Scientist: The binder covers a largely helical surface of isoprenyl transferase, where hydrophobic residues lie among charged ones.

The target sequence is: MIAPLANSAVKPHKSASFVPRHVAIIMDGNGRWASARHLPRIAGHKKGADAVKTTVRAAAEMGIEVLTLYAFSSENWRRPASEVADLMGLLRLCLRQEMHNIKERGICLKVIGDYTRLDQDLVALLNQAIEITANNTRLTLVFALNYGAQDELVHVTKRIAEKAKEGQLDPENIDVGTIESLLYTHDLPPLDLVIRTSGEKRLSNFLLWQAAYAELLFIDTLWPDFGSETLKAAVEEYARRERRYGGL

The starting minibinder, of 72 residues, is: MELIFRTLVGFGYSERQANLLVRFLERDAEEAIAAGLDPTDEEITSEDLWDTWLAMIMKANDPDDDGDDDDQ

Predicted structure:
Amino acid sequence: MIAPLANSAVKPHKSASFVPRHVAIIMDGNGRWASARHLPRIAGHKKGADAVKTTVRAAAEMGIEVLTLYAFSSENWRRPASEVADLMGLLRLCLRQEMHNIKERGICLKVIGDYTRLDQDLVALLNQAIEITANNTRLTLVFALNYGAQDELVHVTKRIAEKAKEGQLDPENIDVGTIESLLYTHDLPPLDLVIRTSGEKRLSNFLLWQAAYAELLFIDTLWPDFGSETLKAAVEEYARRERRYGGL
Amino acid sequence: MELIFRTLVGFGYSERQANLLVRFLERDAEEAIAAGLDPTDEEITSEDLWDTWLAMIMKANDPDDDGDDDDQ
Repeated sequence: MIAPLANSAVKPHKSASFVPRHVAIIMDGNGRWASARHLPRIAGHKKGADAVKTTVRAAAEMGIEVLTLYAFSSENWRRPASEVADLMGLLRLCLRQEMHNIKERGICLKVIGDYTRLDQDLVALLNQAIEITANNTRLTLVFALNYGAQDELVHVTKRIAEKAKEGQLDPENIDVGTIESLLYTHDLPPLDLVIRTSGEKRLSNFLLWQAAYAELLFIDTLWPDFGSETLKAAVEEYARRERRYGGL
Repeated sequence: MELIFRTLVGFGYSERQANLLVRFLERDAEEAIAAGLDPTDEEITSEDLWDTWLAMIMKANDPDDDGDDDDQ
């Protein structure tokens, strides 16, 4: 199964077919993209929206199982309340308009973060969309809405403490699996690759626990320029790193 | 609703079309239809709504300063 084709001392290039199961992206650089072109910032936001759709399609075509997008951080809630309300009101309308057809796209929708802060009707729409698409297998698309990794770990800690207080958990038995079972990501394959665009080299409170063994890829590409060739290059770099460090 | 309006105008929709959508969103969908509002009558599609929402997400992730406010 692992015999080399051209060199008996080297493992076969099965890793050339290694596709990360779970990829997460921090989408940065929309304003910088517009500024570099002397365009209004809205042009960068529009082009960035196109890049999301292109990337989702490319991920599905490449056989990525889970794509997680850092859409709206817990820090973004500090933007003007009217802007947050507009964003959520439009999401409500989008979901209402799409609900009948959402299953047929083949995308399994998931949301991570504390989205229960949203209005109850929007939460119900989100949960309905999640339920209707739950058995789709083309790609699991995860939106991080009101997500912060530190907040997530606080939430997990509170749940562990409550379980111990109620006698459902012995504190001496807390381990990695205890924590992982209570993360928003507990039902997803382990995170393999984190990509951040626009040249910044940090995680910005995104998936901190989950990224412990992930490959971290920080690229200079601005998000509006991110497309299928960019994603392919990232997957190829992941495969190269797996050949050197992960084997198989 | 000002962000939705500006985003639609920035996409090239007329101010009339942008105002129509804003009025629709300010009401329950049932009430809006009864009042004769329907953004699809102005050829704003479900895809256009998702594109607009995604652009607003991109704006939320777009600090004025390239470095200091990107990290949450």

Colleague: The binder's third helix supplies most of the starting interface. Structures and outcomes alike come from computer predictions, not measurements. Each mutant is compared with the parent sequence, meaning the best design so far.

Scientist: Would you expect asparagine in place of binder Asp64 to weaken binding?

Colleague: No, comparable binding is expected, so the parent sequence stays. Either loop residue only grazes target Arg41, suggesting the charge matters little.

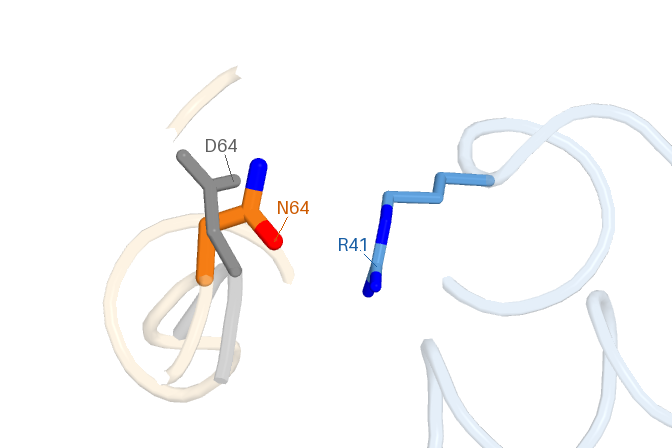
Asparagine (orange) in place of Asp64 (gray), with target Arg41 (blue). Dashes in these pictures mark polar contacts in a single prediction; the text counts only contacts that most of the models share.

Scientist: Suppose the binder has glutamate in place of Asp71. What happens?

Colleague: Predicted binding hardly moves, and Asp71 stays. Neither acid makes lasting contact with the target from this loop position.

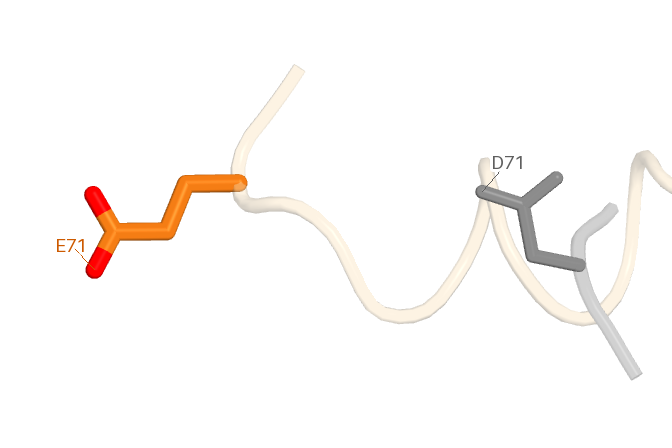
Glutamate in place of Asp71, with the old binder overlaid on the new pose and no target residue near enough to draw.

Scientist: How does serine in place of Met56 rank against the parent sequence?

Colleague: The parent is predicted to bind more strongly. In the third helix, methionine rests against target Asp86 and Leu87, while serine reaches only Leu87. The small polar side chain probably covers too little of this surface.

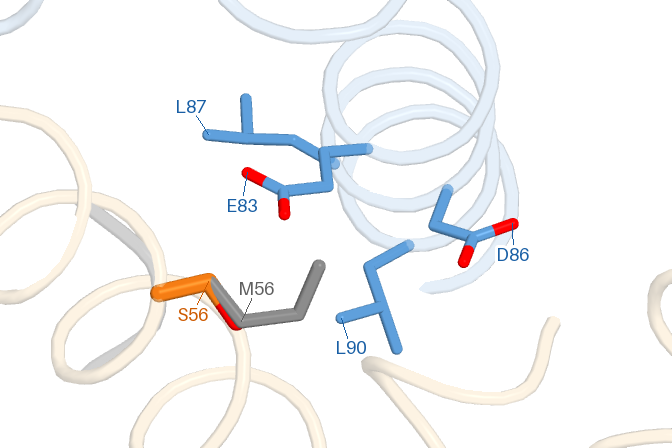
Serine in place of Met56, with target Glu83, Asp86, Leu87 and Leu90.

Scientist: Is weaker binding predicted with tryptophan in place of Ile57?

Colleague: No, similar binding is expected, and Ile57 stays. From the third helix, isoleucine meets target Ala71, Phe72 and Leu87. Tryptophan keeps Leu87 and trades the others for target Met27 and Phe143, apparently an even hydrophobic exchange.

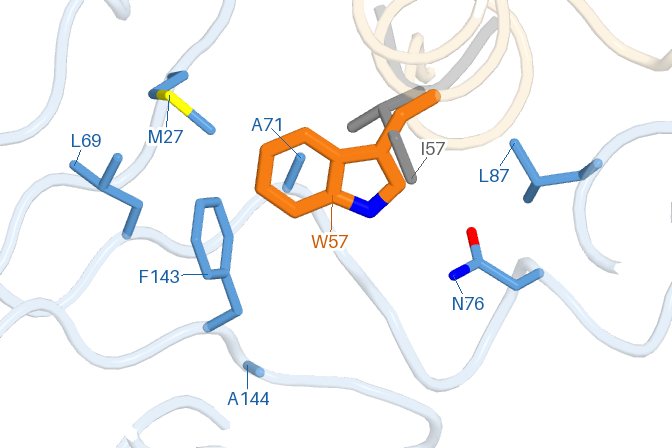
Tryptophan in place of Ile57, with target Met27, Ala71, Leu87 and Phe143.

Scientist: Suppose we have leucine in place of Lys59. What follows?

Colleague: Predicted binding weakens, so Lys59 stays. Both third-helix residues lie against target His45, and leucine adds a backbone hydrogen bond to it while removing a positive charge near target Arg79. These contacts don't explain the decline.

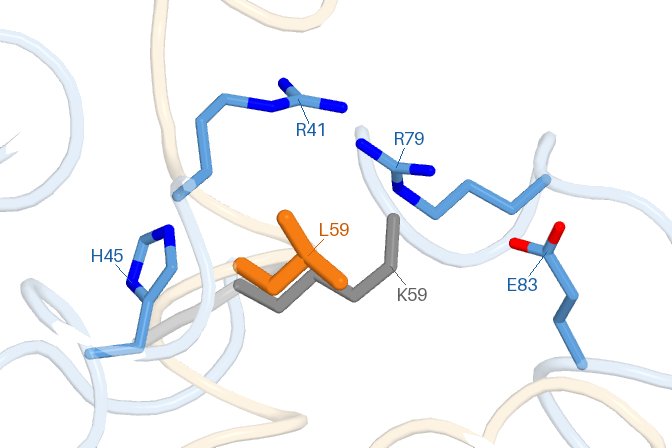
Leucine in place of Lys59, with target His45 and Arg79.

Scientist: Which is predicted to bind more strongly, the parent sequence or the mutant with tryptophan in place of Asp62?

Colleague: The parent, by prediction. This loop aspartate forms a salt bridge with target Arg41 and a hydrogen bond with His45. Tryptophan instead meets target residues including Ile26, Tyr70 and Arg196 as the pose shifts. The new packing apparently cannot replace those polar pairings.

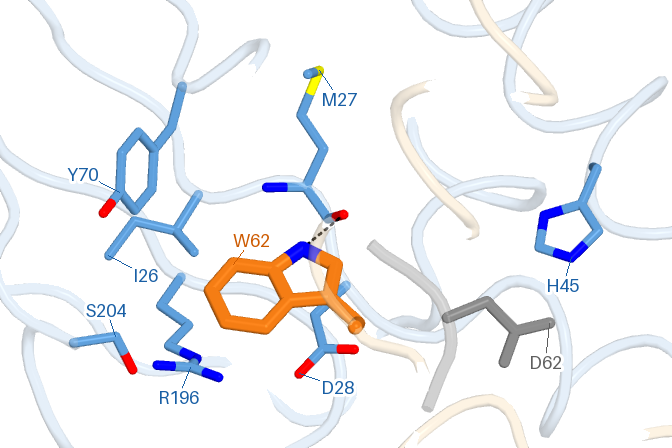
Tryptophan in place of Asp62, with target Ile26, His45, Tyr70 and Arg196.

Scientist: Would you expect methionine in place of Phe24 to bind less well?

Colleague: No, far better binding is expected, and this becomes the parent sequence. Both second-helix residues touch target Leu93, but neighboring binder Leu25 now reaches target Gly89 and Leu90. Flexible methionine may let the helix settle better, though that hardly explains so large a gain.

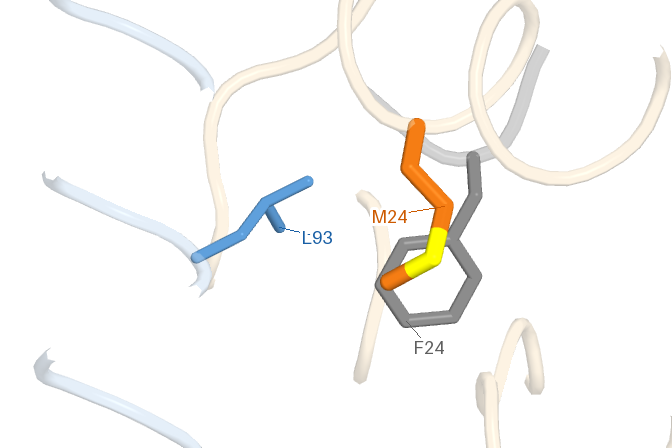
Methionine in place of Phe24, with target Leu93.

Scientist: What if the binder has valine in place of Ala55?

Colleague: Binding is predicted to weaken, so alanine stays. From the third helix, it only brushes target His45, Lys46 and Ala49. Valine presses on His45 and Lys46, while binder Phe11 and Met24 lose contacts. Its branched bulk may crowd the interface.

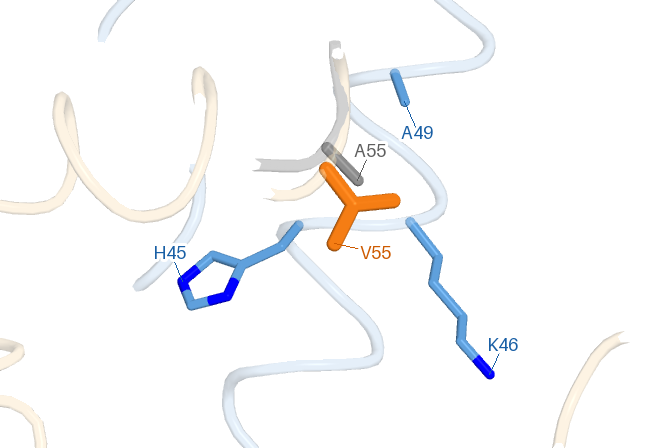
Valine in place of Ala55, with target His45, Lys46 and Ala49.

Scientist: Where does alanine in place of binder Ser46 rank?

Colleague: Level with the parent sequence in predicted binding, so serine stays. This third-helix position touches target Gln97, and alanine adds Glu98. The pose shifts, exchanging contacts without apparent benefit.

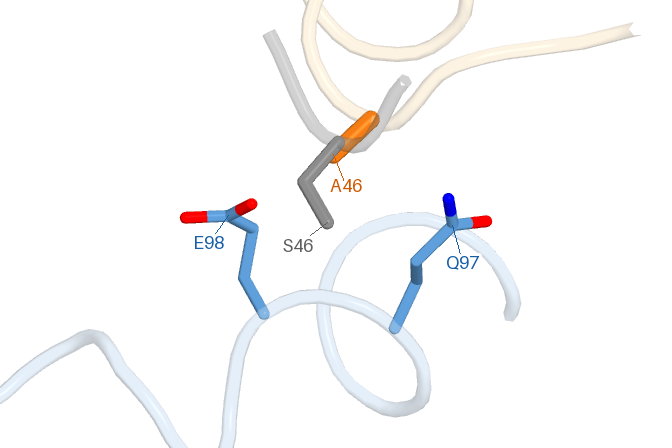
Alanine in place of Ser46, with target Gln97 and Glu98.

Scientist: Is weaker binding expected with arginine in place of Gly67?

Colleague: Yes, far weaker binding is predicted, and glycine stays. It skims target Arg79, whereas arginine finds no stable partner. The loop may need glycine's backbone freedom, but the local contacts don't establish that.

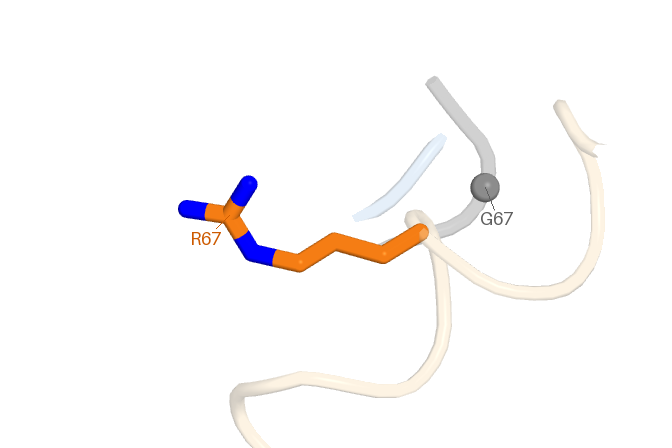
Arginine in place of Gly67, with the old binder overlaid on the new pose and no target residue near enough to draw.

Scientist: Suppose there is glutamine in place of Leu54. What happens to binding?

Colleague: It is predicted to fall sharply, so leucine stays. Both third-helix residues sit against target Ala49 and Val52. Those nonpolar side chains offer an amide no hydrogen bonds, so burying glutamine there is probably costly.

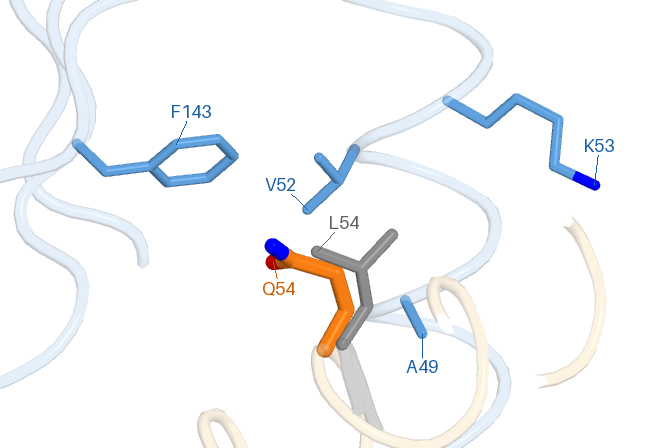
Glutamine in place of Leu54, with target Ala49 and Val52.

Scientist: Rank glutamate in place of Phe11 against the parent sequence.

Colleague: The parent is predicted to bind far more strongly. In the first helix, phenylalanine lies against target Ile42 and makes a backbone hydrogen bond to Lys46. Glutamate merely rests against Lys46, so losing hydrophobic cover and that bond plausibly contributes.

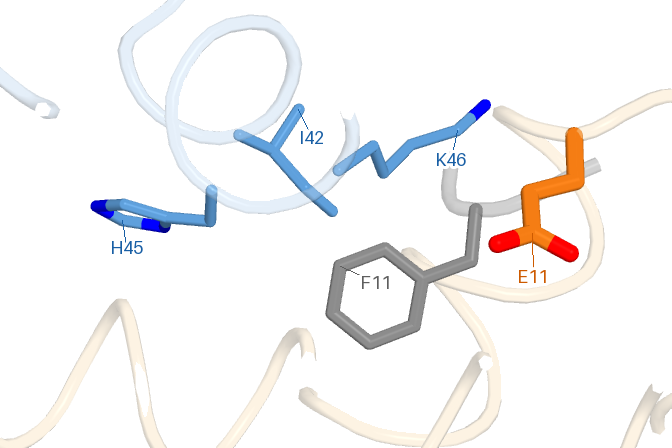
Glutamate in place of Phe11, with target Ile42, His45 and Lys46.

Scientist: Would you expect glutamate in place of binder Thr45 to weaken binding?

Colleague: No, better binding is expected, and this becomes the parent sequence, retaining Met24. Threonine, in the third helix, has no lasting target contact, and glutamate only grazes target Gln97. However, the pose shifts: binder Phe11 moves from target Ile42 to Glu83, while binder Tyr13 meets target Ile42 and hydrogen-bonds to His45. The gain may come from this rearrangement, although a similar shift brings none with alanine in place of Ser46.

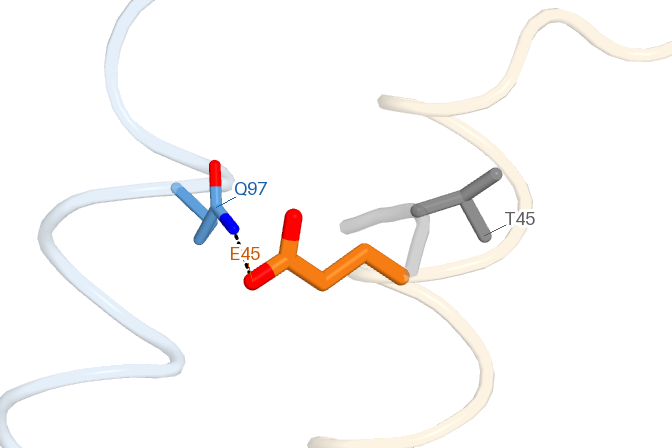
Glutamate in place of Thr45, with target Gln97.

Scientist: What would happen with histidine in place of Asp66?

Colleague: Little difference in binding is predicted, and Asp66 stays. Neither loop residue engages the target consistently.

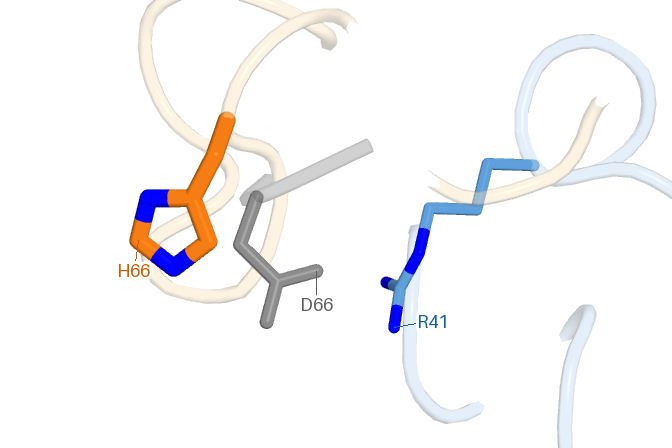
Histidine in place of Asp66, with target Arg41.

Scientist: How does phenylalanine in place of Met24 rank against this parent sequence?

Colleague: The parent is far stronger in predicted binding and is kept. Its second-helix methionine now lies against target Ala43 and Lys46. Phenylalanine returns to target Leu93, the pose shifts, and binder Tyr13 loses its hold on target Ile42 and His45. This position seems to influence how the whole binder sits.

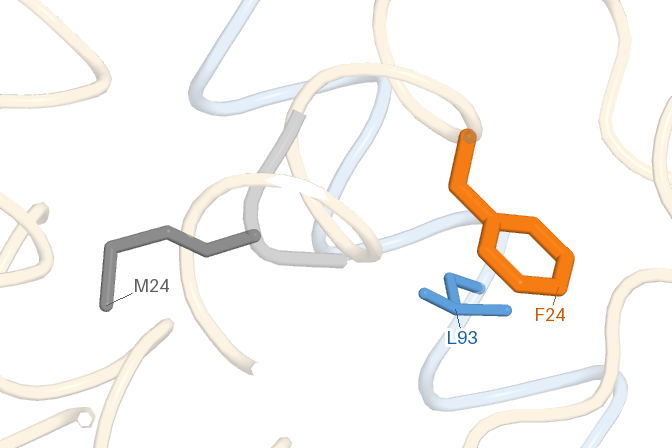
Phenylalanine in place of Met24, with target Leu93 and the old binder overlaid on the new pose.

Scientist: Would weaker binding be expected with glutamate in place of Met58?

Colleague: Yes, predicted binding is far weaker, so methionine stays. From the third helix, it nestles among target Met27, Asn30, His45 and Gly48. The mutant cannot be placed reliably, so its contacts are unknown, but burying a charge there is probably unfavorable.

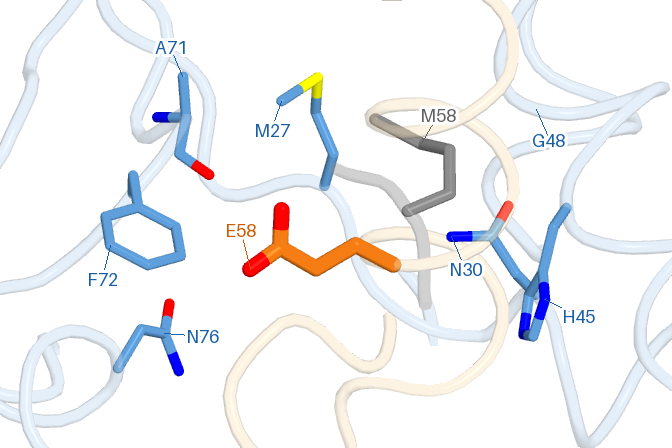
Glutamate in place of Met58, overlaid on the earlier design's pose, with target Met27, Asn30, His45 and Gly48.

Scientist: Which design is best overall?

Colleague: The one with methionine in place of Phe24 and glutamate in place of Thr45. It is predicted to bind far better than the start, with a confidently modelled interface.

Its sequence is: MELIFRTLVGFGYSERQANLLVRMLERDAEEAIAAGLDPTDEEIESEDLWDTWLAMIMKANDPDDDGDDDDQ

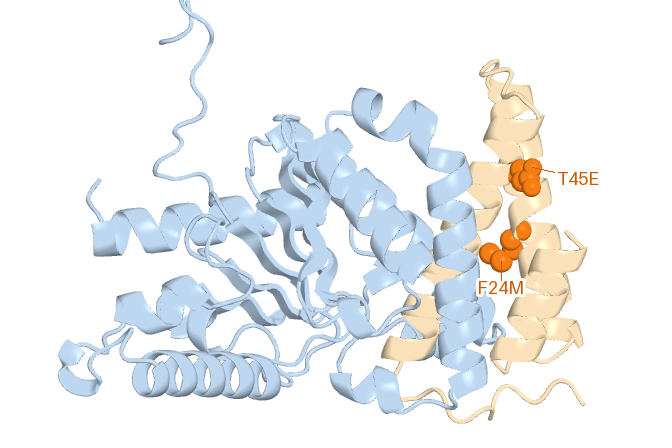
The final complex, with the target pale blue, the binder pale orange and the side chains that differ from the start as orange spheres.

Scientist: What does this target want from a binder?

Colleague: The predictions favor a hydrophobic face on the third helix: binder Leu54 against target Ala49 and Val52, binder Met56 against target Leu87, and binder Met58 beside target Met27. Binder position 57 accepts isoleucine or tryptophan, while 55 favors small alanine over valine. Binder Trp50 and Trp53 also cover the patch around target Leu91, though no mutant tests them.

Around that face, they favor binder Asp62 paired with target Arg41 and His45. Elsewhere in the binder, they favor flexible Met24 and aromatic Phe11, along with Glu45, Lys59 and Gly67 for less clear reasons. The changes tried at loop positions 64, 66 and 71 offer little. The predictions argue against putting polar or charged side chains on the hydrophobic contacts, adding bulk at position 55, or trading the salt bridge at position 62 for a large ring.